The target is the bacterial small ribosomal subunit protein uS5.

Target sequence: MRKRFNRREKPEFEQKLVDVARVVRIVAGGRRFRFRATVVIGNQKGKVGAGIGKAGDVSSAITKAVTLAKKKMITVPIVDDTIPHEIKVKYRGAQVFLKPARKGTGIIAGGAVRAVVELAGIRNILSKIQGSSNKPNNVQATIKALELLQTKEQIYQRRGKMVKKKDDSKSEAGQVEKKLAEKSK

Starting minibinder sequence: SKAELNELLGQLVQMQRAMETANPEEQEILKKRTEALLRRVDRMYESGPYSEKDYVVIRLLRYNLKMLIERLEEERRKREERERRHHQ

Here is the predicted structure of the unmutated complex.
Amino acid sequence: MRKRFNRREKPEFEQKLVDVARVVRIVAGGRRFRFRATVVIGNQKGKVGAGIGKAGDVSSAITKAVTLAKKKMITVPIVDDTIPHEIKVKYRGAQVFLKPARKGTGIIAGGAVRAVVELAGIRNILSKIQGSSNKPNNVQATIKALELLQTKEQIYQRRGKMVKKKDDSKSEAGQVEKKLAEKSK
Amino acid sequence: SKAELNELLGQLVQMQRAMETANPEEQEILKKRTEALLRRVDRMYESGPYSEKDYVVIRLLRYNLKMLIERLEEERRKREERERRHHQ
């Protein structure tokens, strides 16, 4: 057990470094290097986010990536330690397929996808990566896929809201007003 | 310090890339290196205080080193299970 009580023994979000790349910037004095870091953060209780940061050194790039990831957190509808339905998403060259899995299956995922689903708190899932093996794109594709998931309850609420959104533009008052305008021409 | 954090991040990145192509012997060496580095980062984490930015990096280092160890242990377990089935 930790002795530093005011530091909290477990941070609010765990943070996974998925990728680091060097980016060369050519300036008048020669080559300047920047680093690009791809980070996934999550609470393992349905909240997950991803960010990409660039800076002159890796630690600064990571800090920027974490800040961006915190701003772009999503809530994943986790049902019975898995996702509610299968989904396939394309993001640039990356294609990610996610499928619900029964208890005991574990996470069947490559590194970039695994980072996202683990930090989201998904314990059982099947996945397949098709197309590009680019780690930042696979992270973004997975985030997009998880963002698009819907429970049956969410689908029901949206159908209800669409029905309630019938608007009054076709009301009898509107039709009468239109007729009067036409006569005055 | 920031210089020390960047050195540790560089080592983490190198070890993550090495894991992608490591054979079983290289994985055992990599596991020892990862465990040693985690012990160093754990001592840093406990020695605070640090700035918010530095804690972000230290926590990230700690988590990622733990995950790499778990992957290396999982790969070892898979090899040991294959060996048992082969000798049955």

All structures and outcomes here are computed predictions, and none has been measured in the laboratory.

The first trial sets E46Q/L60R against the reference, the best design so far, and its predicted binding is far inferior. The binder's Glu46 hydrogen-bonds through the backbone to target Arg4, and its Leu60 packs against target Gln15, Leu17, Val39 and Ile62. The variant cannot be placed with confidence. Arginine probably suits this largely nonpolar patch poorly, although the two substitutions are not separated here.

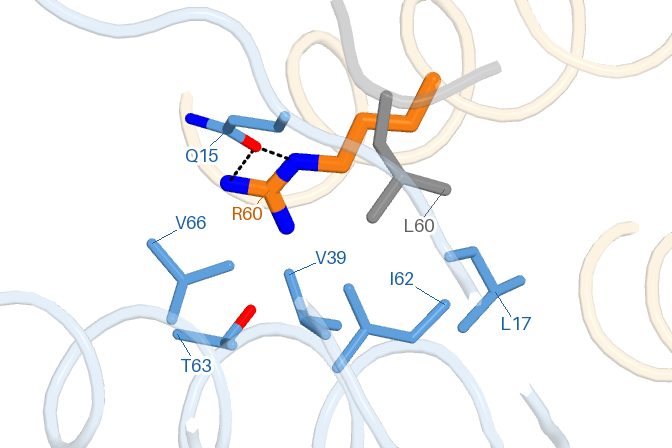
L60R (old side chain gray, new orange) with target Gln15, Leu17, Val39 and Ile62 (blue). Throughout, dashed lines are the polar contacts of just the one model drawn; the description keeps to bonds found in a majority of the models.

Following R59K, the modelled complex is less stable. The binder's Arg59 rests on target Pro11, whereas the lysine variant has no reliable docking position. Since the charge is retained, shape may matter: lysine has no flat end group to lay against a proline ring.

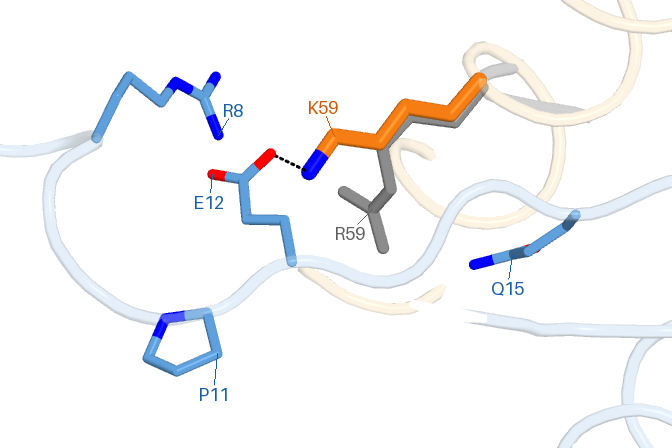
R59K with target Arg8, Pro11, Glu12 and Gln15.

The verdict on K2E/L9Q is greatly reduced predicted binding. In the binder's first helix, Lys2 grazes target Asp57, and Leu9 packs against target Val58, Ser59 and Ile62. The variant's placement is uncertain, but an acid beside an aspartate and an amide on a hydrophobic surface are both plausible liabilities.

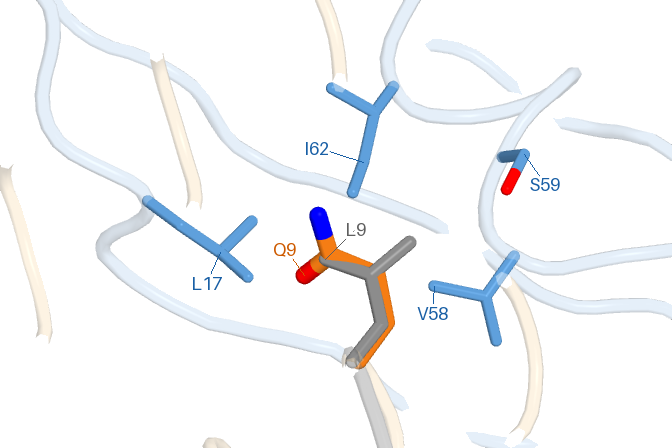
L9Q with target Leu17, Val58, Ser59 and Ile62.

Y45F/L60V is predicted to bind more tightly and becomes the reference. In the binder's second helix, Phe45 packs on target Arg7, which tyrosine only brushed. In the third, Val60 keeps target Gln15 but gives up leucine's other contacts. The ring may sit better without its hydroxyl, though neither substitution can be credited alone.

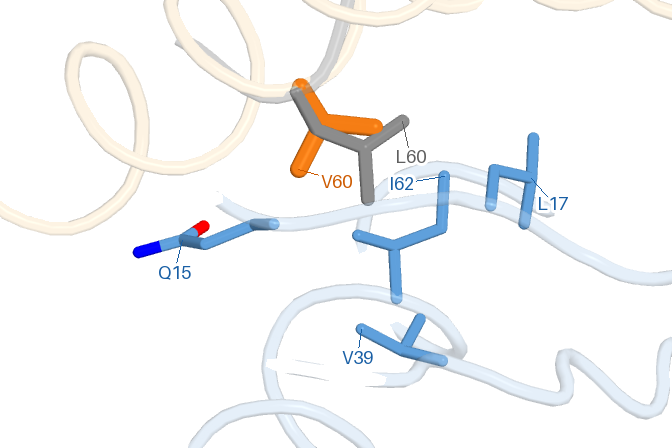
L60V with target Gln15, Leu17, Val39 and Ile62.

Set against this reference, R59H shows superior predicted binding and is carried forward. The binder's His59 packs on target Pro11 just as arginine did, so the contacts do not explain the gain. A compact, flat ring may fit the proline best, which would agree with the loss seen for lysine.

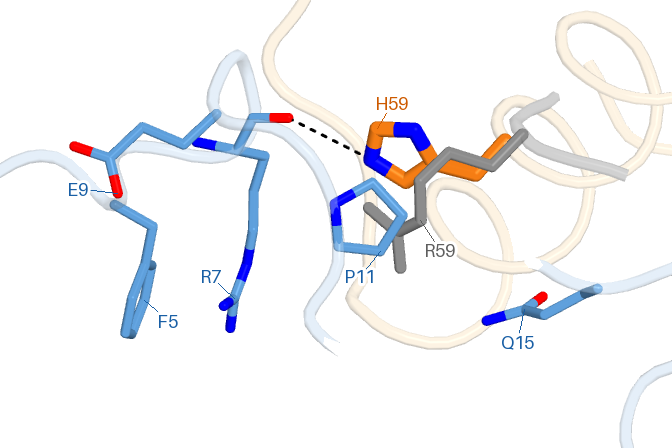
R59H with target Phe5, Arg7, Pro11 and Gln15.

Following N64T/K66R, the modelled complex is more stable, and both substitutions are kept. The binder's Thr64 preserves asparagine's packing on target Lys16 and its hydrogen bond to the Leu17 backbone, but loses the bond to Gln15 and the packing on Leu17. Binder Arg66 forms a salt bridge with target Glu14, where lysine had no steady partner. Elsewhere, binder Gln16 bonds to the target's Leu17 backbone, Val60 packs on that leucine, and Tyr63 bonds to target Gln44. The benefit may therefore be spread along this target strand.

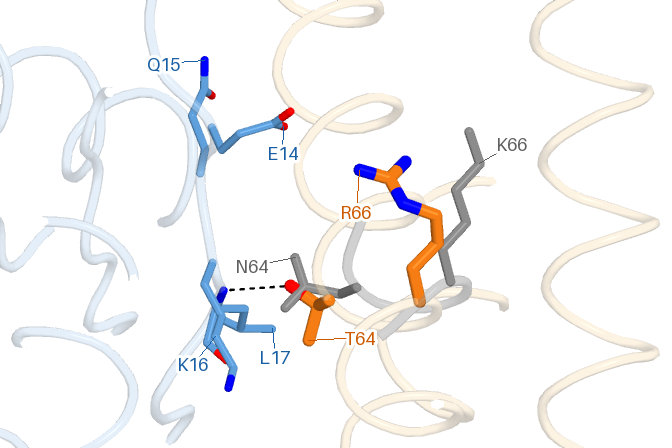
N64T/K66R with target Glu14, Gln15, Lys16 and Leu17.

The verdict on K2R/L12Y is reduced predicted binding. In the reference, binder Lys2 forms a salt bridge with target Asp57 and a hydrogen bond with Ser60; arginine retains only the latter. Binder Tyr12 packs on target Leu17, which leucine hardly reached, but binder Gln16 loses its bond there. The added packing apparently does not repay the lost polar contacts.

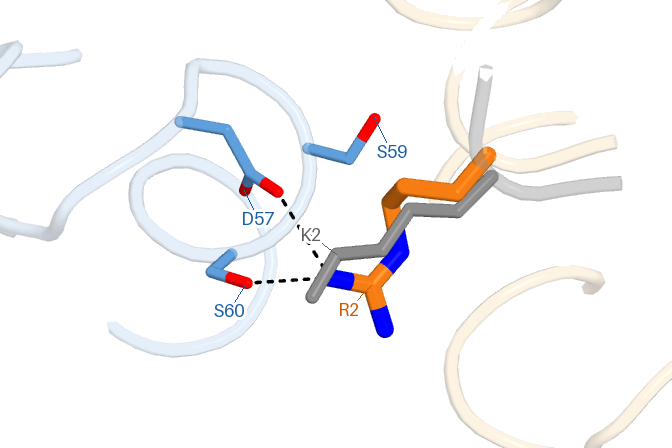
K2R with target Asp57, Ser59 and Ser60.

V56A/M67P is predicted to bind far more loosely than the reference. Alanine loses the packing of binder Val56 on target Val66. Binder Pro67 packs on target Lys16, which methionine only skimmed, but binder Tyr63 parts from target Lys16, Gln44 and Leu119. Proline lacks a backbone NH and may distort the third helix, compounding the loss of hydrophobic contact.

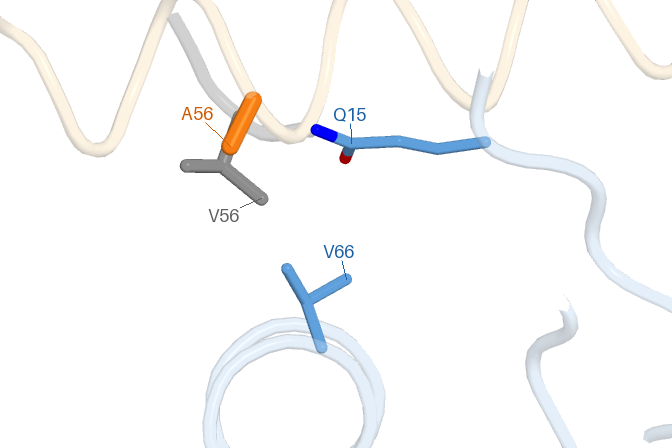
V56A with target Gln15 and Val66.

When E46A/S47A is set against the reference, predicted binding is indistinguishable, and the reference stands. Binder Glu46 now has a backbone hydrogen bond with target Asn6, which binder Ser47 only just reaches. Neither alanine makes a lasting contact, suggesting that these interactions contribute little.

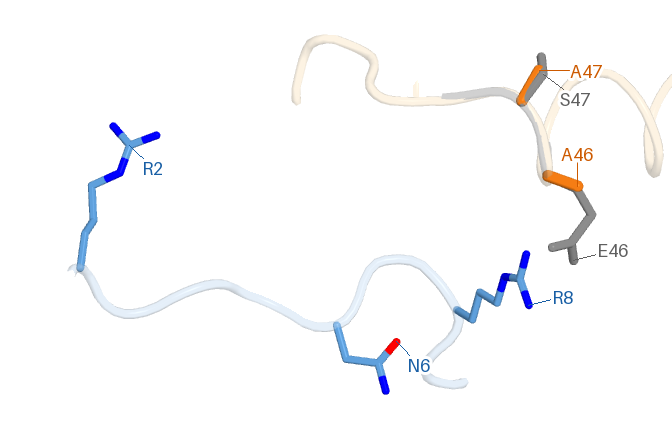
E46A/S47A with target Arg2, Asn6 and Arg8.

Following K2D/N6K, the modelled complex is much less stable. The binder's Asn6 packs on target Asp57 and hydrogen-bonds to the backbone of Val58 and Ser59 and to the Ser59 side chain. All these contacts vanish, as do those of binder Lys2, and a new salt bridge from binder Glu74 to target Arg114 does not compensate. Lysine probably cannot reproduce the short amide's bonding, while Asp2 may repel target Asp57.

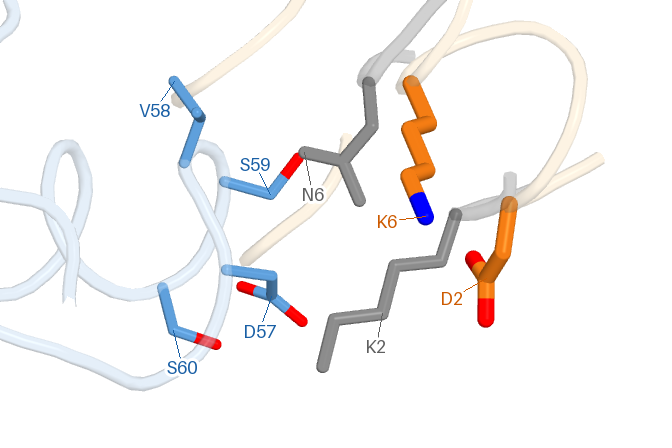
K2D/N6K with target Asp57, Val58, Ser59 and Ser60.

The verdict on E46D/K53V is reduced predicted binding. Binder Asp46 loses the bond to target Asn6, while Val53 packs on target Thr63 as lysine did. Because that bond was dispensable in the alanine variant, suspicion falls on the shorter, uncharged valine, but the contacts do not settle the cause.

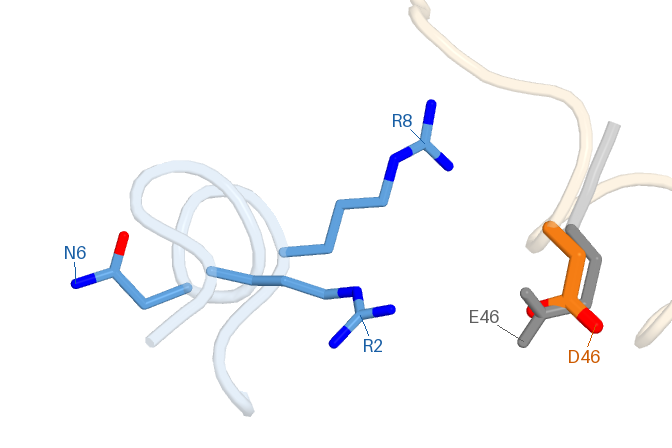
E46D with target Arg2, Asn6 and Arg8.

L12Q/F45G is expected to bind far more loosely. Binder Gln12 stays at the fringe of target Leu17, but glycine removes the packing of binder Phe45 on target Arg7 and Arg8. Binder Lys2 and Asn6 also loosen their hold on target Ser60 and Asp57, although binder Glu74 gains the bridge to target Arg114. Losing the ring is the likelier cause, and glycine may also weaken the second helix.

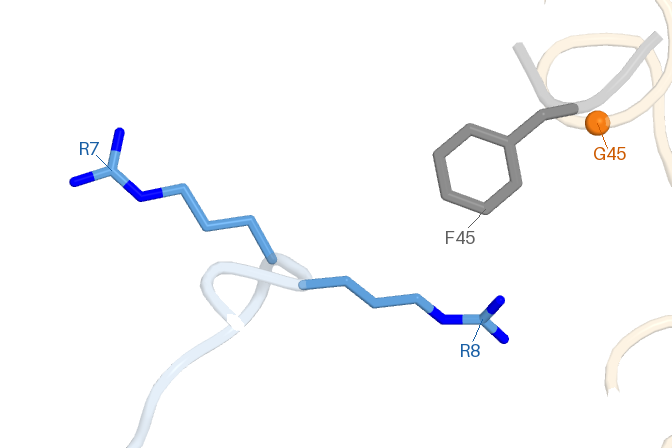
F45G with target Arg7 and Arg8.

Set against the reference, L12K/K53E has far inferior predicted binding. The binder's Leu12 lies near target Leu17 and its Lys53 packs on target Thr63, but the variant yields no trustworthy arrangement. Either a charge beside the target's leucine or the charge reversal at position 53 could be responsible.

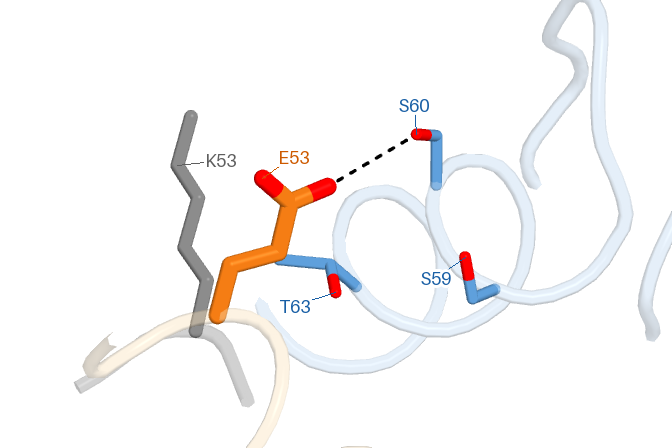
K53E with target Ser59, Ser60 and Thr63.

Following E46Y, the modelled complex is about equally stable, and the reference is retained. The backbone hydrogen bond at binder position 46 shifts from target Asn6 to Arg8. This stretch of the target appears to accept different arrangements without rewarding the aromatic ring.

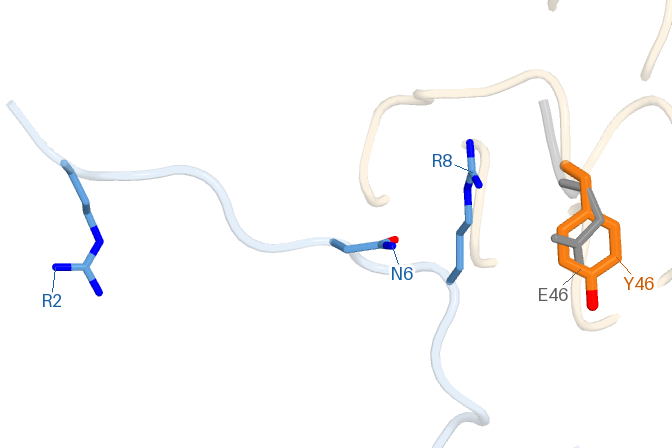
E46Y with target Arg2, Asn6 and Arg8.

The verdict on Q16M/E46W is essentially unchanged predicted binding, so neither is kept. Binder Met16 exchanges the hydrogen bond to target Leu17 for packing on Leu17 and Val18. Binder Trp46 exchanges the bond to target Asn6 for packing on Glu9. The nonpolar gains may simply balance the polar losses.

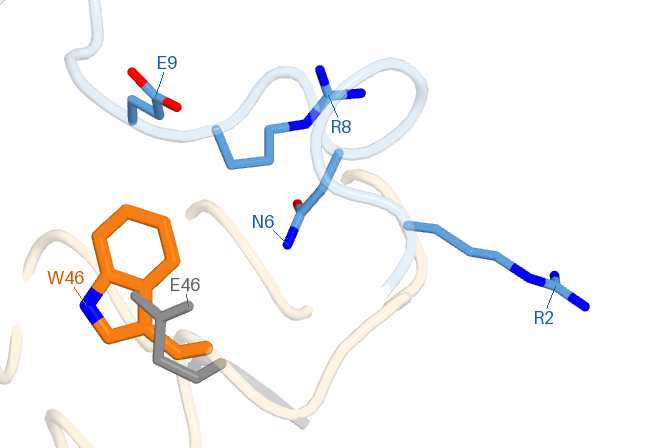
E46W with target Asn6, Arg8 and Glu9.

F45W/Y55F is predicted to be on par with the reference, which stays. Binder Trp45 only brushes target Arg7 and Glu9, giving up phenylalanine's closer packing. Binder Phe55 rests on target Pro11, where tyrosine lay on Arg7, and binder Pro49 gains contact with target Arg4. The target's loop seems to accommodate either pair of rings.

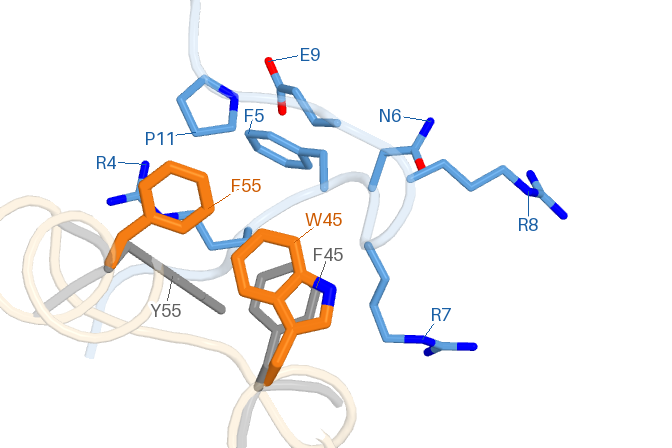
F45W/Y55F with target Arg4, Arg7, Arg8, Glu9 and Pro11.

When V60A/Y63D is set against the reference, its predicted binding is far inferior. Binder Ala60 keeps target Gln15 but loses Leu17 and Ile62. Binder Asp63 contacts target Glu14 and bonds to the Gln15 backbone, but lacks tyrosine's reach to Lys16, Gln44 and Leu119. Binder Met67 takes up the packing on Lys16 and Leu119, evidently not enough. Lost hydrophobic bulk and an acid beside target Glu14 probably both contribute.

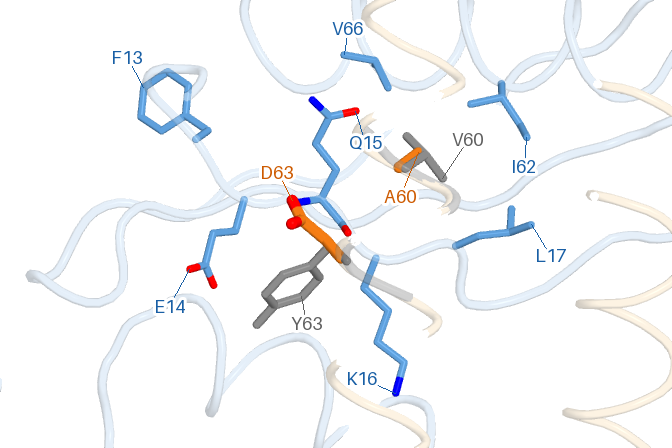
V60A/Y63D with target Glu14, Gln15, Lys16, Leu17 and Ile62.

Following E46Q, the modelled complex is about equally stable, and the reference remains. Binder Gln46 loses the bond to target Asn6 at no evident cost. This points to L60R as the source of the first trial's loss, although the surrounding sequence has since changed.

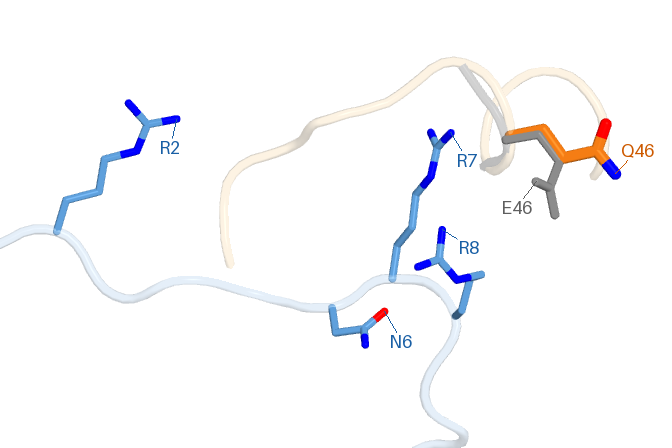
E46Q with target Asn6, Arg7 and Arg8.

The best design overall carries Y45F/R59H/L60V/N64T/K66R. It has a confidently modelled interface and is predicted to bind far better than the starting design.

Final sequence: SKAELNELLGQLVQMQRAMETANPEEQEILKKRTEALLRRVDRMFESGPYSEKDYVVIHVLRYTLRMLIERLEEERRKREERERRHHQ

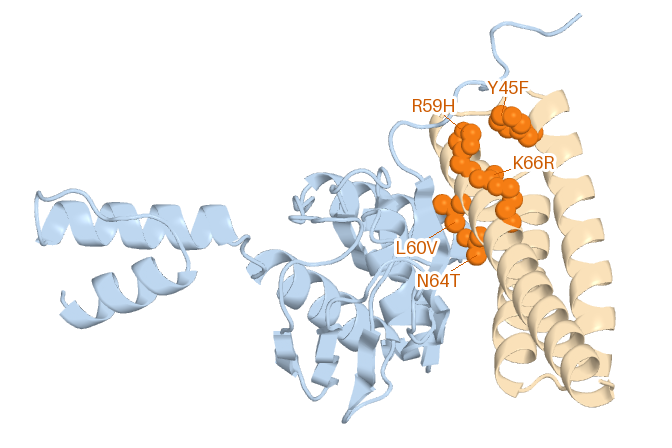
The final complex, with the target pale blue, the binder pale orange and the side chains that differ from the start as orange spheres.

The predictions favor a binder that holds three regions of uS5, though much of the evidence comes from paired substitutions. Along the target strand from Glu14 to Leu17, the binder's third helix does best with a small hydrophobic residue at 60, tyrosine at 63, threonine at 64 to bond the backbone, and arginine at 66 facing target Glu14. Around target Asp57 to Val66, the favored binder residues are lysine at 2 for the salt bridge, asparagine at 6 for backbone hydrogen bonds, lysine at 53, and aliphatic side chains at 9 and 56. Against the target's N-terminal loop, aromatic rings suit binder positions 45 and 55, and histidine at 59 suits target Pro11.

Binder position 46 tolerates widely different side chains. The predictions argue against acids at binder positions 2, 53 and 63, lysine at 6 or 59, and polar or charged residues at 9, 12 and 60. They also disfavor trimming 45, 56 or 60 to glycine or alanine, and placing a proline within the third helix.